User: The target is a bacterial tRNA-(Ms[2]io[6]A)-hydroxylase.

Target sequence: MTSTLLAGLPLICETSSDWAPLALANLDEVLRDHAWCEYKAASAGLGLMARFPEHEFLHRPMVALVQEEMLHFRQVTDLLKNRKVALGPPPVDPYVKKLRGLLCAKGSGIGGLGDLLIVNAFIEARSCERFRVLSRALEVGSEEDVELSGFYQRLADAEARHWESFRDLAMEVCDEKSVLTRIEEAAGIEAELLQSLPVEPRMH

Starting nanobody: QLQLVESGGGLVQAGGSMRLSCAASRNIESFLVGWHRQAPGKQRELVAKIYNDSTTYADSVKGRFTISRDNTKNTVYLQMNSLKVEDTAVYYCAALGSPGNIIYWGQGTQVTVSS

The predicted pose of the binder on its target:
Amino acid sequence: MTSTLLAGLPLICETSSDWAPLALANLDEVLRDHAWCEYKAASAGLGLMARFPEHEFLHRPMVALVQEEMLHFRQVTDLLKNRKVALGPPPVDPYVKKLRGLLCAKGSGIGGLGDLLIVNAFIEARSCERFRVLSRALEVGSEEDVELSGFYQRLADAEARHWESFRDLAMEVCDEKSVLTRIEEAAGIEAELLQSLPVEPRMH
Amino acid sequence: QLQLVESGGGLVQAGGSMRLSCAASRNIESFLVGWHRQAPGKQRELVAKIYNDSTTYADSVKGRFTISRDNTKNTVYLQMNSLKVEDTAVYYCAALGSPGNIIYWGQGTQVTVSS
């Protein structure tokens, strides 16, 4: 049986089959990066509200997102503490950095806030797919890993909702046809980017 | 598709040694491969896993069991020394690394440690 890891997501490229073995072999490093990914997602939500205070439609959805991402951050840091692993400093995230650069380039998108919302939509969608991959792989681990599998399954559901929320917010800024066309274009860009990056023991 | 066949199980006296083999139908050099076991009435548990040169062991087997691989034979081994009655279980190998992120399991091999 083959289940699609991309179901309900705008993505057209699955995570390399080399990633899950590496991630399981280096789980503590992946958990550390994951914690920072949650923190950075909350920070992005805060930043959107501060940068675009005139766009009141952002306020309630971004507050809700920030609260949920900080809850996830706490849950992952609790896991790190239980494993006696230090959080450490935030790592560089080449996927997010390059994706933002590619999708927010001048003259190639739907502009400003719209492209920023689509960038965040894809970051959440990729996180969802990575959580699905990791959740499946953890089923073959220790008893602790099987419990962690359930946690990642629940996080994947949250990230799916977040991607949809960002998509819907982009439609507050631009017409639906333009947003959907941009998402199709961004899917191709995201797929090429993902395939160009080395496989590393990190969430992205 | 990937097939895994375990061999080497059987009856052994406590304190004895045994080596299990997991033969893969294709190259598994880039795979994470684990040995798991399930004793009667208990949940399946990870015993040991190997990815490249990195190995991990359950606390209950550290110092007694050694996982290794021979990539020229597409085979992963579990050397079990100083066996205890508590090591009695069906031993399974599992491999992760195929497209689609599918986990493949062998059929299992019985290890029985008598006192």

Model: The structures and binding outcomes here are all predictions, with no affinity measurements behind them.

User: Numbering sequentially along each chain, what happens if the binder's Ile102, in CDR3, changes to Asp?

Model: The modelled interaction gets much weaker. Ile102 only grazes the target's Arg136. Asp could in principle pair with that positive charge, but this variant has no reliable predicted placement, so the contacts leave the loss unexplained. The starting design remains the parent.

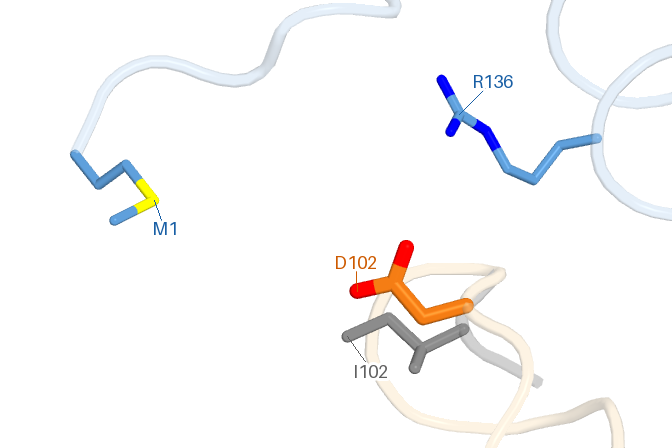
Ile102 to Asp, with the old side chain in gray, the new one in orange, and target Met1 and Arg136 in blue. Throughout, dashed lines are the polar contacts of just the one model drawn; the text counts only contacts that most of the models share.

User: What about Leu96 to Phe, also in CDR3?

Model: This is expected to be a much weaker binder, so Leu stays. Leu96 rests against Ala20, Pro21 and Ala137, a nonpolar patch on the target's helices. With Phe, no convincing complex emerges, perhaps because the rigid ring is too bulky for that space.

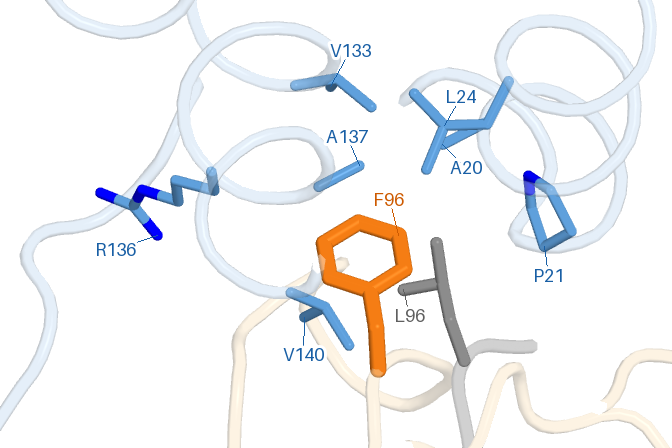
Leu96 to Phe, with target residues including Ala20, Pro21, Leu24 and Ala137.

User: And Phe31 to Tyr, in CDR1?

Model: The modelled interaction weakens sharply, and the change is dropped. Phe31 has no consistent contact with the target, yet adding a hydroxyl leaves the binder's placement uncertain. An effect on the loop's own packing is possible, but the contacts offer no explanation.

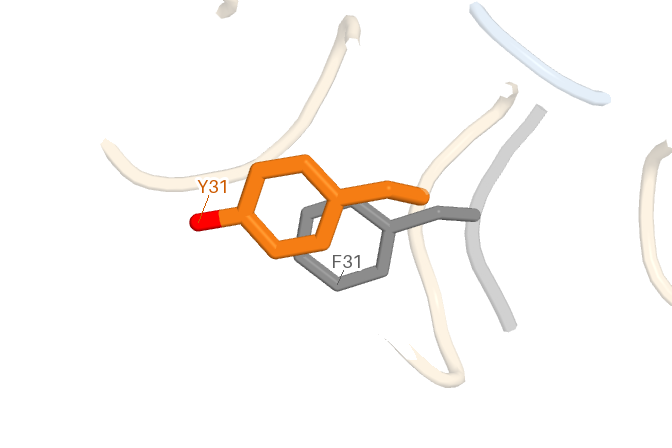
Phe31 to Tyr, with no target residue near enough to be drawn.

User: How does Leu96 to Val fare?

Model: It is expected to bind far more weakly than the parent. Leu's fit against target Ala20, Pro21 and Ala137 gives way to an unresolved interface. Val is shorter and branches closer to the backbone, so it may not reach the patch. Together with Phe, this suggests that shape matters here as well as hydrophobicity.

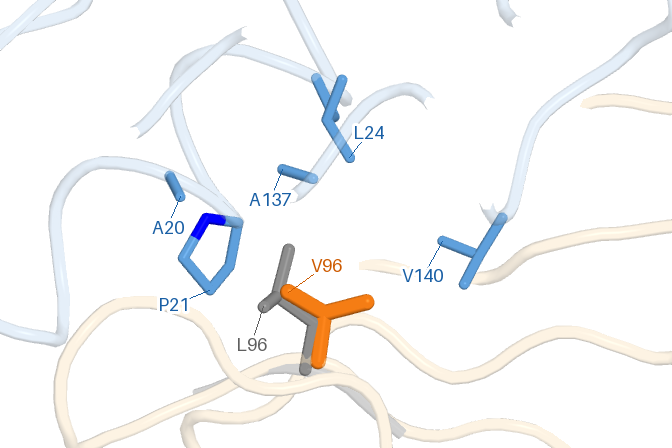
Leu96 to Val, overlaid on the parent's pose, with target Ala20, Pro21, Leu24, Ala137 and Val140.

User: What does Ile103 to Val do in CDR3?

Model: The modelled interaction gets stronger, and this variant becomes the parent. Val103 lies against the target's Arg136 and Val140, as Ile did, while the binder's Asn101 gains a hydrogen bond to the backbone of target Thr15. The smaller side chain may let the loop settle more favorably without giving up its nonpolar contact.

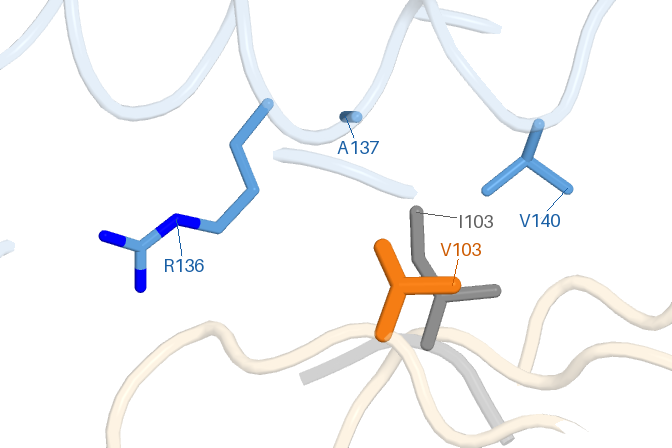
Ile103 to Val, with target Arg136, Ala137 and Val140.

User: In CDR2, what comes of Tyr51 to Val?

Model: A much weaker binder is expected, so Tyr is kept. Tyr51 covers Pro21, Leu22 and Ala25 along a target helix, whereas the Val variant cannot be placed with confidence. A small branched side chain probably cannot span the surface that the aromatic ring does.

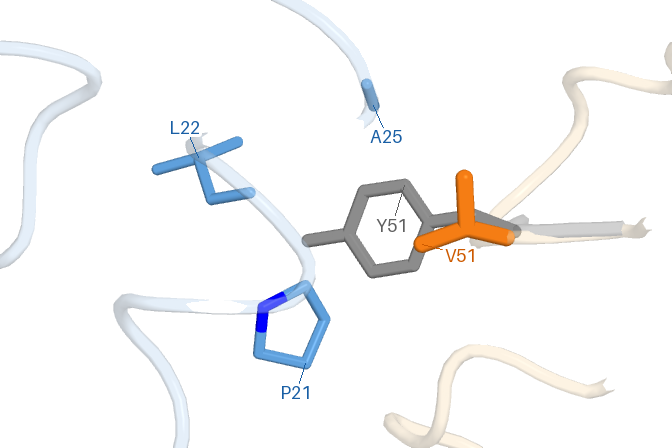
Tyr51 to Val, with target Pro21, Leu22 and Ala25.

User: What about Leu32 to Gly, in CDR1?

Model: The modelled interaction becomes far weaker than the parent's. Leu32 leans on the target's Pro21 and Leu24, and with Gly there is no dependable binding arrangement. Gly both removes the nonpolar side chain and loosens the backbone, and either could contribute.

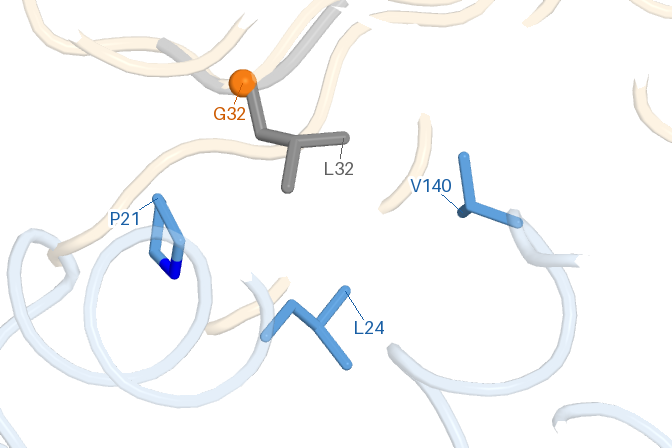
Leu32 to Gly, overlaid on the parent's pose, with target Pro21, Leu24 and Val140.

User: And Asn101 to Gln, in CDR3?

Model: This variant is expected to be a far weaker binder and is set aside. Asn101 hydrogen-bonds to the backbone of target Thr15 and touches target Val133. Gln offers the same amide on a longer arm, but yields no well-defined complex. The extra length may carry the amide past its backbone partner.

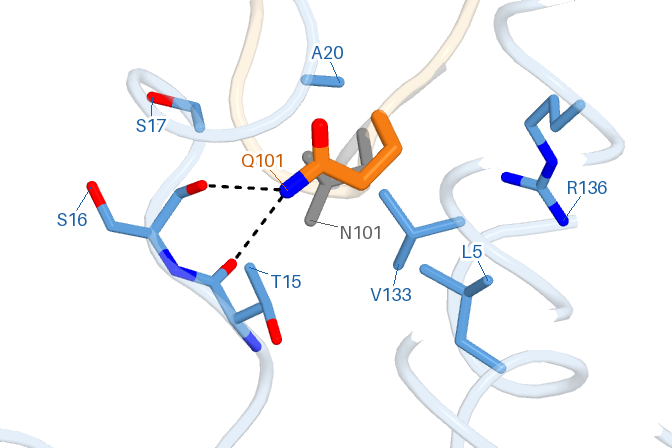
Asn101 to Gln, with target residues including Thr15, Ser16, Ser17 and Val133.

User: How does Tyr51 to Asp compare with the parent?

Model: The modelled interaction is much weaker. Tyr's contacts with target Pro21, Leu22 and Ala25 have no clear counterpart, since the variant's position is uncertain. A charge is poorly suited to that nonpolar surface, though the similar result with Val suggests that losing the broad ring is the shared problem.

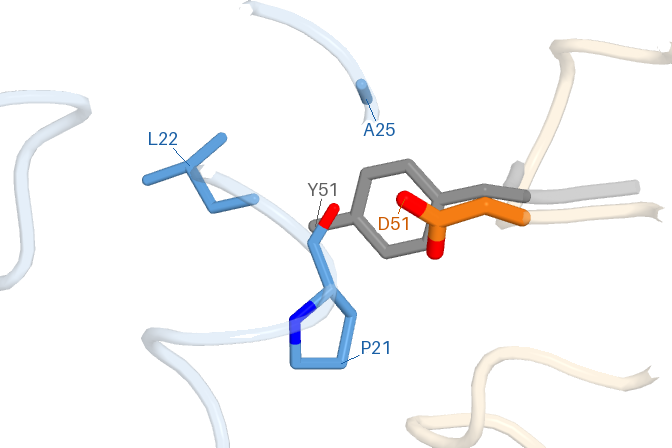
Tyr51 to Asp, with target Pro21, Leu22 and Ala25.

User: What happens with Ile102 to Leu?

Model: Predicted binding is far weaker, and the parent stands. Ile102 makes only glancing contact with target Arg136, and Leu merely moves a branch point, yet the binder no longer docks reliably. The contacts do not account for so large an effect.

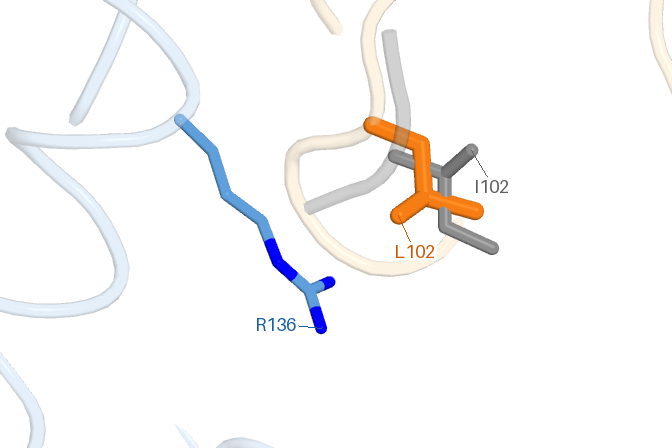
Ile102 to Leu, with target Arg136.

User: What about Ser98 to Gly, in CDR3?

Model: It is expected to be a stronger binder, and Gly98 joins Val103 in the parent. Both Ser and Gly just brush the target's Ser17, so the differences lie elsewhere. The binder's Leu32 now reaches target Ala25, and its Leu96 reaches target Leu24. The binder's Asn101 shifts its hydrogen bond from the backbone of target Thr15 to that of Ser16, while binder Gly97 loses its backbone hydrogen bond to target Ser17. Glycine's flexibility may allow a loop shape that seats the leucines more closely.

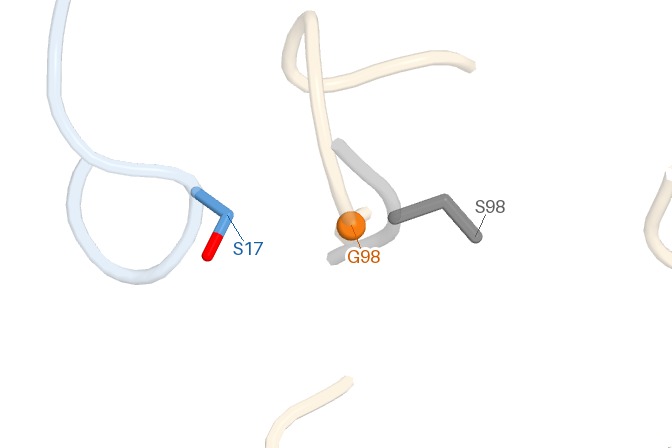
Ser98 to Gly, with target Ser17.

User: On this parent, what does Ile102 to Asp do?

Model: The modelled interaction gets stronger, and Asp102 is carried forward. Where Ile hardly met target Arg136, Asp forms a salt bridge with it. The same change is strongly disfavored in the starting design, so its effect depends on the surrounding loop. Gly98, Val103 or both may help accommodate it, but these variants do not separate their roles.

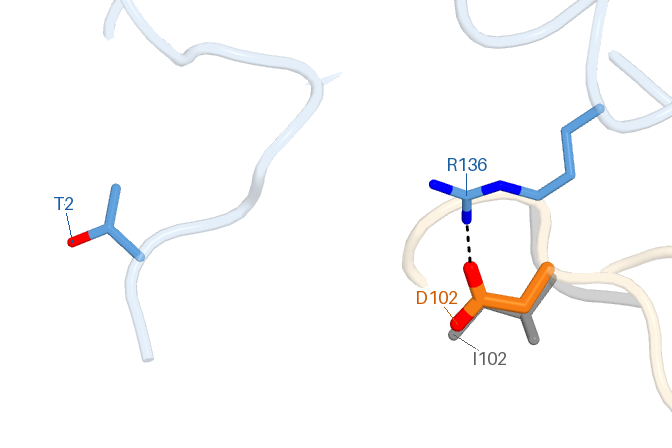
Ile102 to Asp, with target Thr2 and Arg136.

User: And Asp102 to Arg?

Model: The modelled interaction is essentially unchanged, and the parent keeps Asp. The salt bridge disappears, leaving Arg102 in marginal contact with target Arg136. Since reversing the charge makes so little difference, the bridge alone is unlikely to explain Asp's advantage over Ile. This version of the loop may simply prefer a polar residue here.

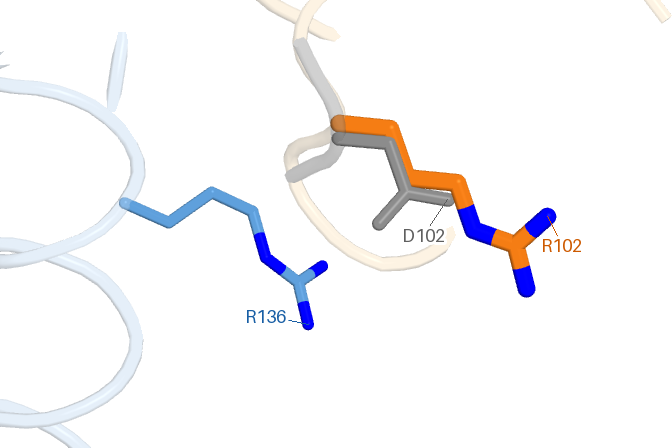
Asp102 to Arg, with target Arg136.

User: What follows from Ala94 to Tyr, at the base of CDR3?

Model: A much weaker binder is expected, so Ala stays. Ala94 lightly touches target Val140, while Tyr makes no lasting target contact. In the binder's framework, His36 loses both its packing against target Val140 and its hydrogen bond to that residue's backbone, and Leu46 loses contact with target Gly141. Binder Val103 and Trp105 gain contacts with target Ala137 and Val140, respectively, but these apparently do not compensate. The large ring may push the framework away from the target.

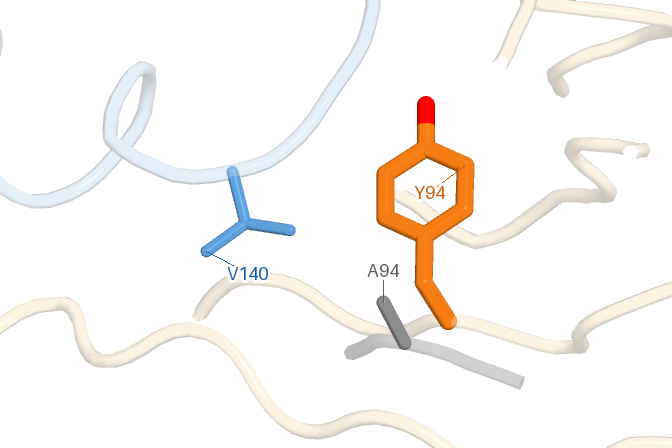
Ala94 to Tyr, with target Val140.

User: How does Leu32 to Val fare?

Model: The modelled interaction gets weaker, and Leu is retained. Val32 still meets the target's Pro21 and Leu24 but no longer reaches Ala25. Alongside the larger loss with Gly on an earlier parent, this suggests that the position benefits from a nonpolar side chain with Leu's reach.

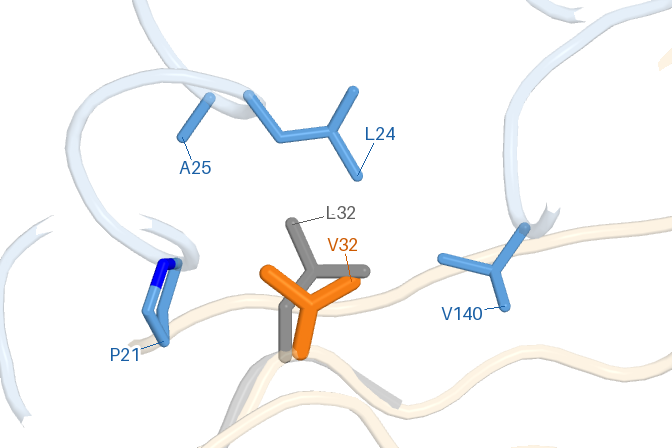
Leu32 to Val, with target Pro21, Leu24, Ala25 and Val140.

User: Which design ranks best overall?

Model: The variant combining Ser98 to Gly, Ile102 to Asp and Ile103 to Val. It is expected to be a much stronger binder than the starting design, and its interface is confidently predicted.

Its sequence: QLQLVESGGGLVQAGGSMRLSCAASRNIESFLVGWHRQAPGKQRELVAKIYNDSTTYADSVKGRFTISRDNTKNTVYLQMNSLKVEDTAVYYCAALGGPGNDVYWGQGTQVTVSS

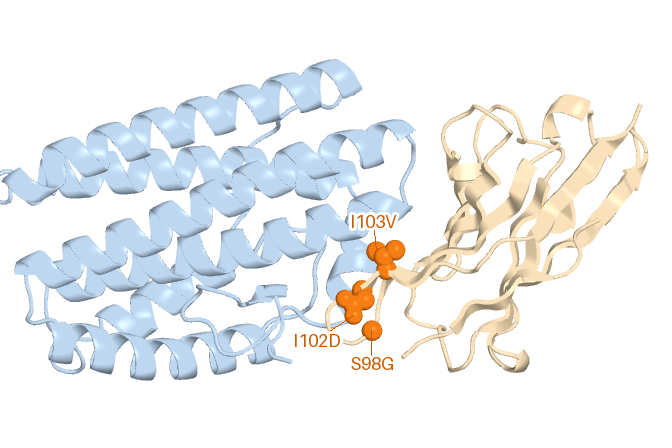
The whole final complex, with the target in pale blue, the binder in pale orange, and side chains that differ from the start as orange spheres.

User: What does this target want from a binder?

Model: The predictions favor well-fitted hydrophobic contact with the target's helical stretch from Ala20 to Ala25. The binder supplies it through Leu32, the aromatic ring of Tyr51, and Leu96, which also reaches target Ala137. Beside that patch, they favor the short amide of binder Asn101, which in the best design hydrogen-bonds to the target backbone at Thr15, Ser16 and Ala20.

On the other side, the binder's compact Val103 rests on target Arg136 and Val140, while its framework His36 and Leu46 hold the target from Val140 to Ser142. Small residues are favored at binder positions 94 and 98. With Gly98 and Val103 in place, binder position 102 takes Asp or Arg about equally well.

The predictions argue against shortening the binder's Leu32 or Tyr51, resizing its Leu96, lengthening its Asn101 or putting a bulky ring at position 94. Even conservative binder changes with little or no target contact, such as Phe31 to Tyr and Ile102 to Leu, can be costly, and an outcome on one parent may not hold on another.